# Comparing antibody variants against a DUF7716 protein

The target is a DUF7716 domain-containing protein from Pseudomonadota.

Target sequence: MQIVKKEKIKLSDFIVFVKNNIKIVKEDFCLYCENSDEPLSQDTWCYVDEYPTGDDNGNDVFSDFVVNNDLELLYYGEQFTDVINNVLMQEDEPDIYIIIEALNYYMENDDFLDFDK

Starting antibody Fv, with each chain numbered sequentially: VH: EVQLLESGGGLVQPGGSLRLSCAASGFTFSSYAMSWVRQAPGKGLEWVSSISGRRGKTYYADSVKGRFTISRDNSKNTLYLQMNSLRAEDTAVYYCARGAKRGVSGYASLLVWGQGTTVTVSS VL: QAVLTQPASLSASPGASASLTCTLRSGIIVDRYDIYWYQQKPGSPPQYLLRYYRDSSKQQGSGVPSRFSGSKDASANAGILLISGLQSEDEADYYCMIRHGGQVVFGGGTKLTVL

In silico complex, binder last:
Amino acid sequence: MQIVKKEKIKLSDFIVFVKNNIKIVKEDFCLYCENSDEPLSQDTWCYVDEYPTGDDNGNDVFSDFVVNNDLELLYYGEQFTDVINNVLMQEDEPDIYIIIEALNYYMENDDFLDFDK
Amino acid sequence: EVQLLESGGGLVQPGGSLRLSCAASGFTFSSYAMSWVRQAPGKGLEWVSSISGRRGKTYYADSVKGRFTISRDNSKNTLYLQMNSLRAEDTAVYYCARGAKRGVSGYASLLVWGQGTTVTVSS
Amino acid sequence: QAVLTQPASLSASPGASASLTCTLRSGIIVDRYDIYWYQQKPGSPPQYLLRYYRDSSKQQGSGVPSRFSGSKDASANAGILLISGLQSEDEADYYCMIRHGGQVVFGGGTKLTVL
Repeated sequence: MQIVKKEKIKLSDFIVFVKNNIKIVKEDFCLYCENSDEPLSQDTWCYVDEYPTGDDNGNDVFSDFVVNNDLELLYYGEQFTDVINNVLMQEDEPDIYIIIEALNYYMENDDFLDFDK
Repeated sequence: EVQLLESGGGLVQPGGSLRLSCAASGFTFSSYAMSWVRQAPGKGLEWVSSISGRRGKTYYADSVKGRFTISRDNSKNTLYLQMNSLRAEDTAVYYCARGAKRGVSGYASLLVWGQGTTVTVSS
Repeated sequence: QAVLTQPASLSASPGASASLTCTLRSGIIVDRYDIYWYQQKPGSPPQYLLRYYRDSSKQQGSGVPSRFSGSKDASANAGILLISGLQSEDEADYYCMIRHGGQVVFGGGTKLTVL
């Protein structure tokens, strides 16, 4: 299952796509957004594109698409997928809001949200 | 090329104040989280404070919370650390470090380091 | 209880391998964390070596030779820095780091001596 890159997608639609294909989705993507200062929501617009590479100075080298559209890296694909998997291990049919809460929690804490504390 | 140049270190009495600066060049400063990390003589590394690039959200170690204030001036490509109520245990080399180009969590990635500036708190 | 524990020192011969451990406190599960590694030579600032989350999610620092690699030992609850083909310039202090509870936490560091 291949992810369509360089197209604008709602975060909620992308979460549903990844969740429904969790066993077969390749994690060789990153999630990007336009310059948003707000926490993630179901209406957040995002883009999927390649992992950045590194230059000789330790700078991330993003694709031309990311640079030309002034996009911000939100998530590495493996960590995005792991957050969703962690929610699925705790609830059979999580709603989109709990998944987005878990994504925001990981961005703030660099750790997974555990429902039973 | 990426450069981080700290300045403002010196000798200060306990209870005094000092402001550190870190001049950044070779990257889009406003897009990166920035951090201060210190190292007391003969000791290990201790994280002090971080500030995100986009939102300017600040984070502090418990040992400095309420005494130190991190800030940035993106128009001058400069990171600051205002240190108040200084104590002998604040004596250290203070390093400026650049995080990853990520949203809020990028400050945890201390990928590029400056040369450090020395703060000595002594009577 | 320290959040991260590293042995204070380790010695190994040129050409051999060194395995540096970074053990997380009980109750902090190593599999959930990016483990960052730094090298510091005497009189110099630290330098970033690499990040390891898992084999499909890791990053080598700029100019860091491939003989440096990261891994995890889940049974020991530890991050591992492996340095193969040891060279005299690898003699340095090595720190691990994680973000935990909103704090950036370093290990105490390991002094590697290459004899």

All structures and binding outcomes here are computed predictions, not measurements.

## 1. Light-chain S57F

Light-chain S57, in CDR-L2, rests against target E78. After S57F, the binder shows a predicted gain in affinity over the starting design.

The phenylalanine keeps that contact and also reaches target Y51, Y76 and Q79, probably covering an aromatic patch too broad for serine. This variant becomes the reference, the best design so far, on which further substitutions are made.

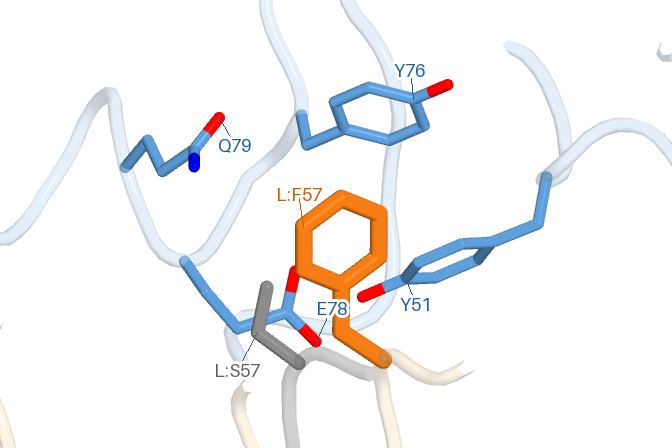
Light-chain S57F beside target Y51, Y76, E78 and Q79, with the old side chain gray, the new one orange and target residues blue. In every panel, a dashed line is a polar contact in that particular model; the description keeps to bonds found in a majority of the models.

## 2. Heavy-chain R54M

Heavy-chain R54, in CDR-H2, only grazes target S36 and D37 in the reference. The binder bearing R54M is predicted to stick less well.

No reliable pose emerges, so contacts cannot explain the loss. A positive charge may simply suit this acidic surface. The arginine stays.

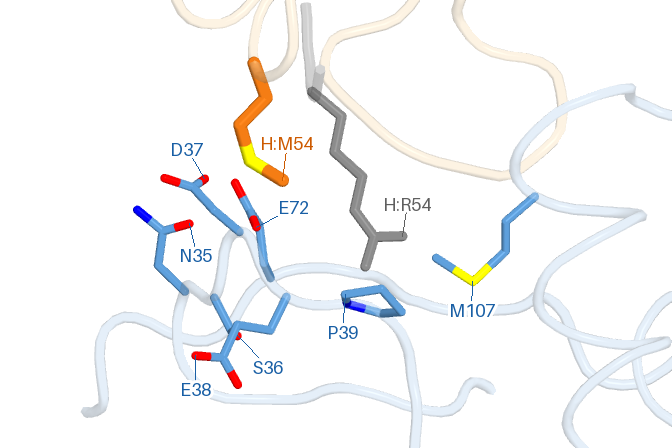
Heavy-chain R54M laid onto the reference pose, near target N35, S36, D37, E38 and E72.

## 3. Light-chain R51S and F57E

Light-chain R51, in the framework, has no consistent target contact, while F57 lies against target Y51, Y76, E78 and Q79. The bottom line on R51S with F57E is much poorer predicted binding.

The pose is uncertain and the substitutions cannot be separated. Losing a ring and becoming more negative beside an acidic target could each hurt. Neither change is kept.

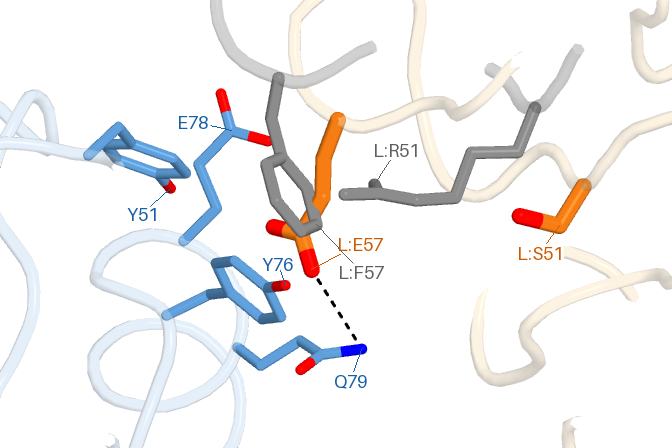
Light-chain F57E and R51S with target Y51, Y76, E78 and Q79.

## 4. Light-chain R54I and F57W

In CDR-L2, light-chain R54 forms salt bridges with target E27 and D82 and touches E78, while light-chain F57 covers the aromatic patch. As a result of R54I and F57W, a great deal of predicted affinity is lost.

This variant cannot be placed on the target with confidence. Isoleucine cannot form salt bridges, and tryptophan might fit poorly, but neither is tested alone. The reference stands.

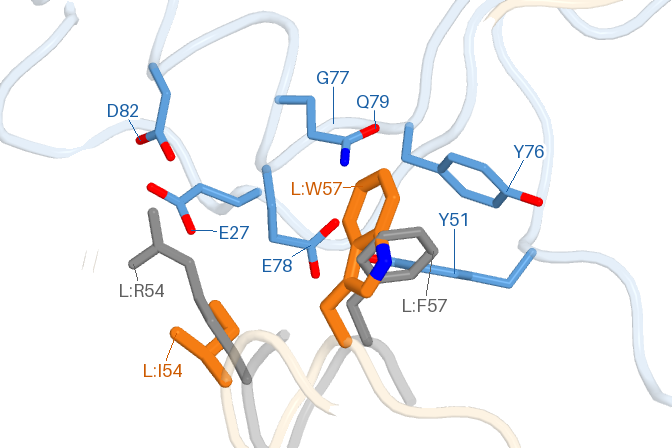
Light-chain F57W and R54I laid onto the reference pose, near target E27, Y51, Y76, E78 and D82.

## 5. Heavy-chain Y107L

Heavy-chain Y107, in CDR-H3, makes no lasting contact with the target. Relative to the reference, Y107L is predicted to favor complex formation.

The leucine just brushes target D110. Elsewhere, backbone hydrogen bonds appear from heavy-chain K101 to target D60 and from light-chain G102 to target N109, although light-chain R99 loses its bond to target E108. The benefit may be indirect, through how the loops settle. Y107L is carried forward.

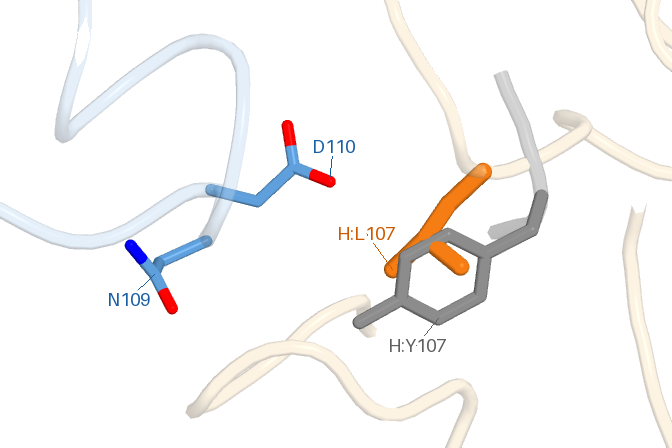
Heavy-chain Y107L with target N109 and D110.

## 6. Light-chain R99I and G102H

In CDR-L3, light-chain R99 forms a salt bridge with target D110, and light-chain G102 bonds backbone to backbone with target N109. The computed affinity conferred by R99I and G102H falls far short of the reference's.

Isoleucine still touches target D110 but cannot pair with its charge. Histidine meets target Y105 and hydrogen-bonds to N109, without the former backbone pairing. The missing charge or the added bulk could be responsible, and both substitutions are dropped.

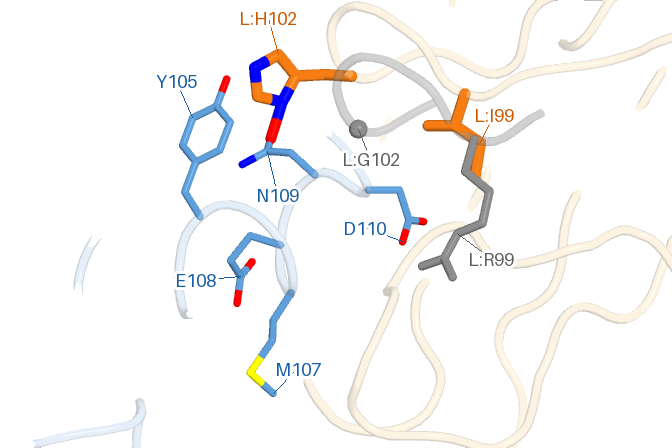
Light-chain G102H and R99I with target Y105, N109 and D110.

## 7. Heavy-chain G103T and S105R

In CDR-H3, heavy-chain G103 shares a backbone hydrogen bond with target L73, and heavy-chain S105 skims target M107. After G103T and S105R, modelled affinity rises above that of the reference.

The threonine only lightly touches target E72 and L73, while the arginine forms a salt bridge with target D110. Heavy-chain R54 also gains a bridge to target D70. Better charge pairing is a plausible reason, though neither substitution can be credited alone. Both join the reference.

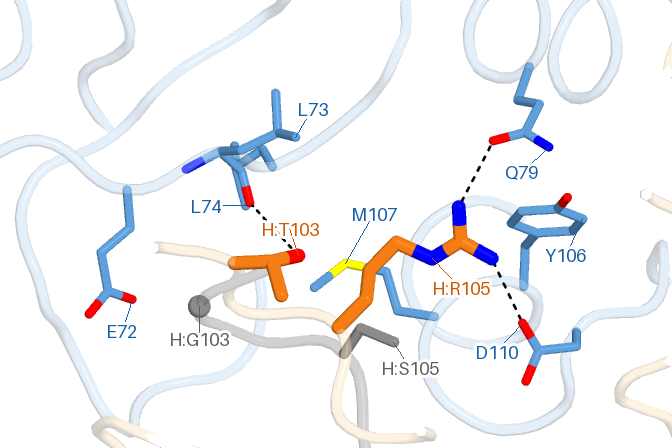
Heavy-chain S105R and G103T with target E72, L73, M107 and D110.

## 8. Light-chain R54H and G102Q

Light-chain R54 pairs with target E27 and D82, while light-chain G102 now sits loosely by target E108 and N109. The binder bearing R54H and G102Q is expected to stick far worse than the reference.

Histidine retains contact with target E78 but loses the salt bridges, and glutamine finds no new partners. A mostly neutral histidine is probably a poor stand-in for arginine, though replacing the glycine may also matter. Neither is retained.

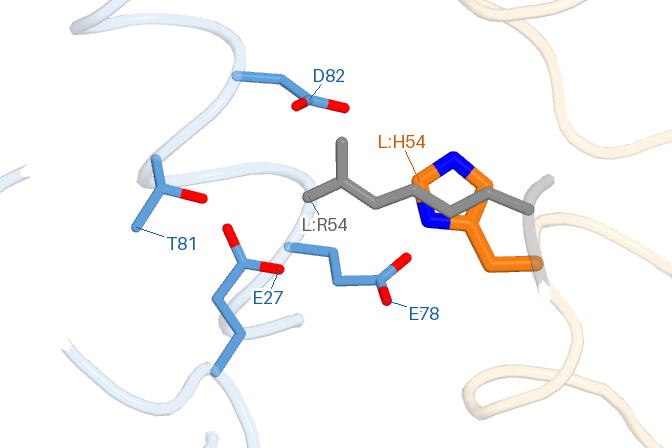
Light-chain R54H with target E27, E78, T81 and D82.

## 9. Light-chain F57S

Light-chain F57 still covers target Y51, Y76, E78 and Q79, and F57S restores the starting serine. The predicted verdict is much poorer binding.

Of those contacts, serine keeps only target E78. This lone substitution supports the idea that a ring against the target's tyrosines matters. The phenylalanine stays.

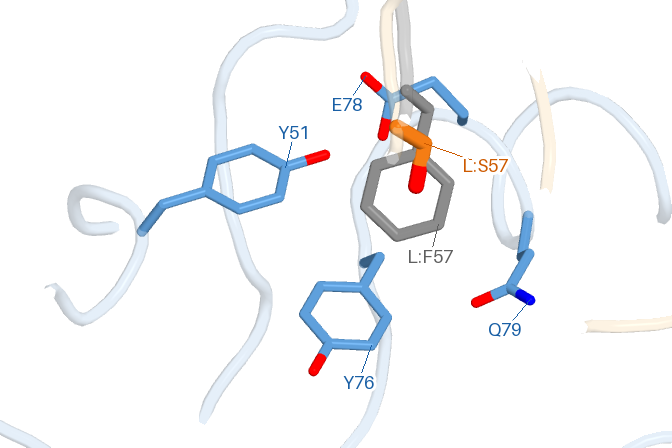
Light-chain F57S with target Y51, Y76, E78 and Q79.

## 10. Light-chain Y53F

Light-chain Y53, in CDR-L2, leans on target Q79 and D82 and hydrogen-bonds to the latter. Y53F removes its hydroxyl, and predicted affinity is lost as a result.

The pose shifts, leaving the ring against target Y76 and E78. The hydroxyl likely helps position the loop by bonding to an acidic side chain. The reference keeps its tyrosine.

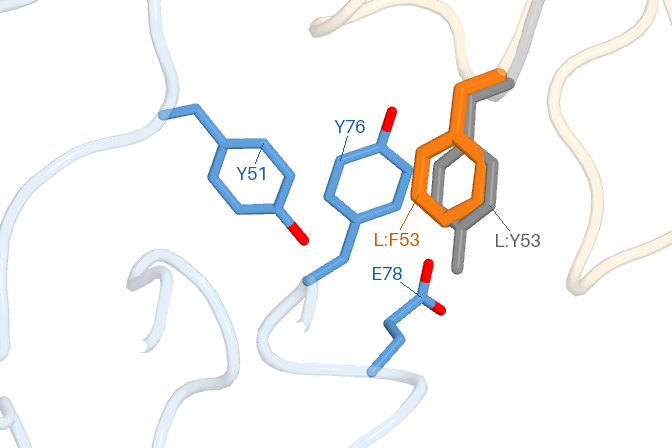
Light-chain Y53F with target Y51, Y76 and E78, the old binder laid onto the new pose.

## 11. Heavy-chain R102G

Heavy-chain R102, in CDR-H3, lies against target F62, forms a salt bridge with D70 and bonds to the target backbone at L71 and L73. Relative to the reference, R102G is predicted to disfavor complex formation.

Glycine manages only a glancing contact with target E72. Arginine's reach and charge both seem useful here, and it remains.

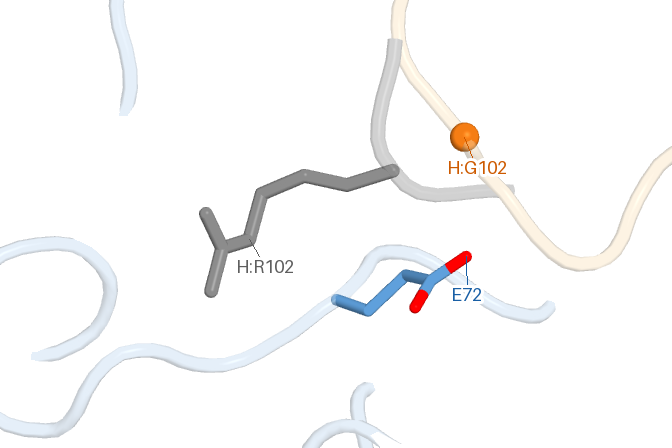
Heavy-chain R102G with target E72, the old binder laid onto the new pose.

## 12. Light-chain G102T

Light-chain G102 makes only faint contact with target E108 and N109. The computed affinity with G102T trails the reference's by a wide margin.

Threonine just grazes target E108, and the contact changes elsewhere do not explain so large a loss. Since the histidine and glutamine variants also fare badly, CDR-L3 may need glycine's small size or backbone freedom. The glycine is kept.

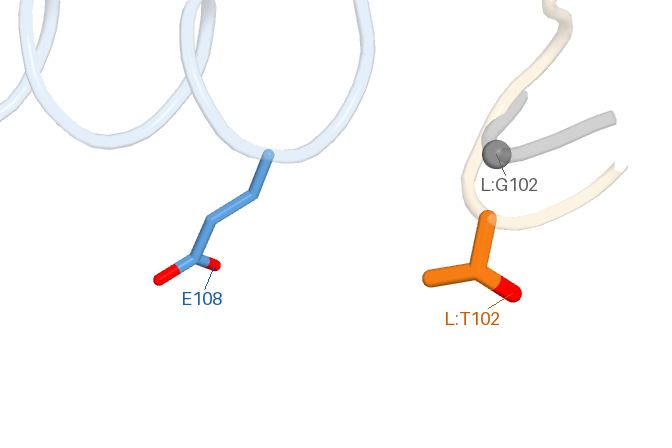
Light-chain G102T beside target E108.

## 13. Heavy-chain R102K and light-chain S56K

Heavy-chain R102 engages target F62, D70, L71 and L73, while light-chain S56, in CDR-L2, hardly reaches target E27 and E78. After R102K and S56K, the binder shows a large predicted loss in affinity.

There is no dependable pose to inspect. Lysine may lack the hydrogen-bonding geometry of the heavy-chain arginine despite sharing its charge, but the light-chain substitution could contribute too. The reference is unchanged.

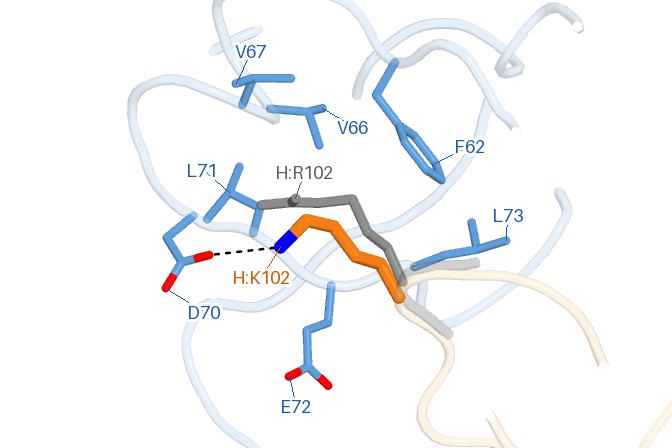
Heavy-chain R102K with target F62, D70, L71 and L73.

## 14. Heavy-chain L107Y and light-chain F57Y

Heavy-chain L107 brushes target D110, and light-chain F57 sits on target Y51, Y76, E78 and Q79. The binder bearing L107Y and F57Y is predicted to stick far better than the reference.

The pose shifts. Light-chain Y57 nestles against target Y51, P52, D60 and Y76 and hydrogen-bonds to D60, while the restored heavy-chain Y107 has no persistent contact. A ring with an added polar anchor is a plausible explanation, but neither substitution is isolated here. Both are carried forward.

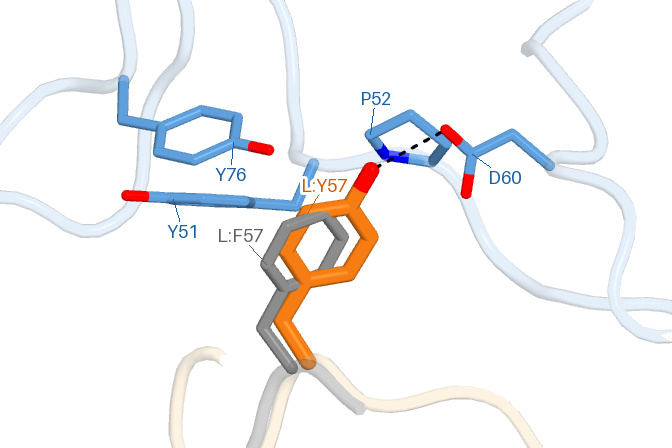
Light-chain F57Y with target Y51, P52, D60 and Y76, the old binder laid onto the new pose.

## 15. Heavy-chain R102V

Heavy-chain R102 now touches target V67 as well as F62, D70, L71 and L73. For R102V, the bottom line is much weaker predicted binding.

Valine contacts only target E72, and heavy-chain R54 loses its salt bridge to that residue. A short, nonpolar side chain apparently cannot replace arginine's network, so the reference holds.

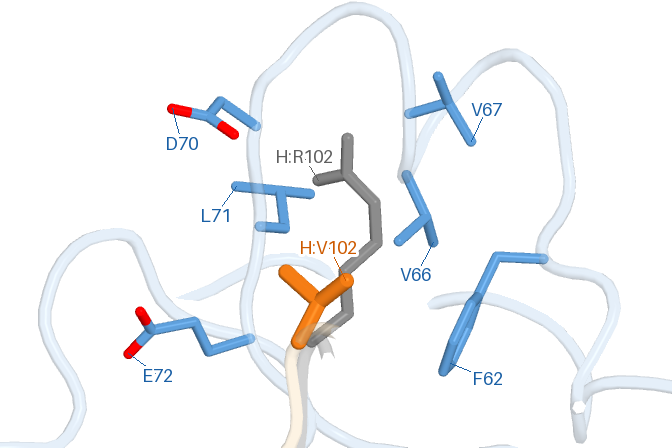
Heavy-chain R102V with target F62, V67, D70, L71 and E72.

## 16. Light-chain Y53R and Y57S

Light-chain Y53 rests on target Y76 and bonds to E78, while light-chain Y57 covers the aromatic patch and bonds to target D60. With Y53R and Y57S, modelled affinity drops sharply.

The arginine turns to target D82 and Y106, and the serine to target E78. These polar contacts probably cannot make up for the lost aromatic packing, though each substitution's share is unknown. Neither is kept.

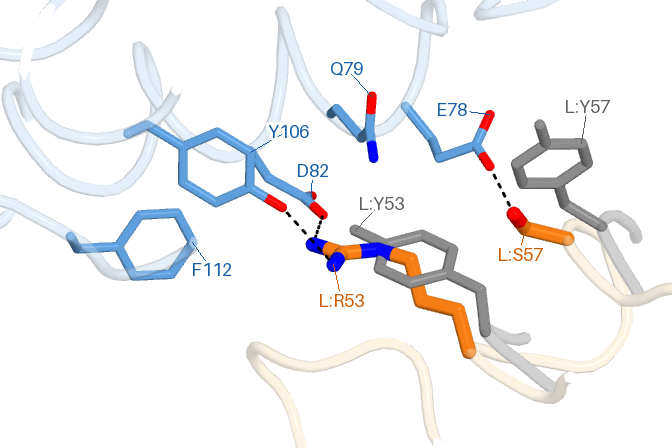
Light-chain Y57S and Y53R with target E78, D82 and Y106, the old binder laid onto the new pose.

## The best design and what the predictions favor

Variant 14 ranks highest, with predicted binding far better than the start's. It differs from the start by heavy-chain G103T and S105R and light-chain S57Y.

Final sequence: VH: EVQLLESGGGLVQPGGSLRLSCAASGFTFSSYAMSWVRQAPGKGLEWVSSISGRRGKTYYADSVKGRFTISRDNSKNTLYLQMNSLRAEDTAVYYCARGAKRTVRGYASLLVWGQGTTVTVSS VL: QAVLTQPASLSASPGASASLTCTLRSGIIVDRYDIYWYQQKPGSPPQYLLRYYRDSYKQQGSGVPSRFSGSKDASANAGILLISGLQSEDEADYYCMIRHGGQVVFGGGTKLTVL

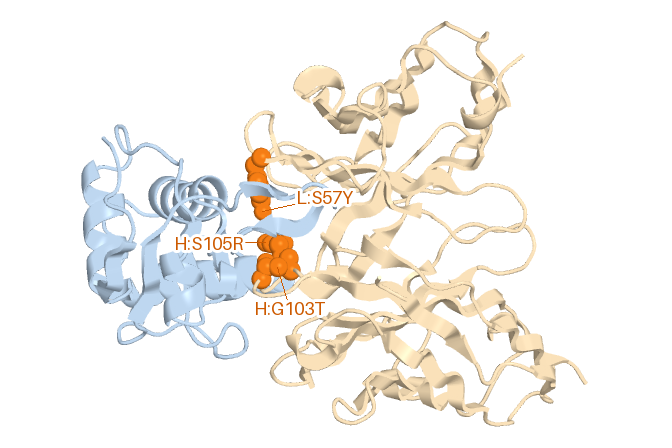
The final complex, with the target pale blue, the binder pale orange and side chains that differ from the start as orange spheres.

The predictions favor an aromatic ring at light-chain 57, against target Y51 and Y76. Phenylalanine beats serine, and the best design has tyrosine, which also bonds to target D60. At light-chain 53, tyrosine is preferred to phenylalanine, probably because its hydroxyl can bond to an acidic neighbor.

Across the target's acidic surface, they favor arginine. The clearest case is heavy-chain R102, which engages target F62, D70 and the nearby backbone. In the final model, heavy-chain R54 also pairs with target D70 and E72, light-chain R54 with target E78, and heavy-chain R105 and light-chain R99 with target D110. The evidence for those last three arginines comes only from paired substitutions.

The predictions argue against removing these charges, putting a small or acidic residue at light-chain 57, or replacing light-chain G102, where glycine outranks every alternative tried.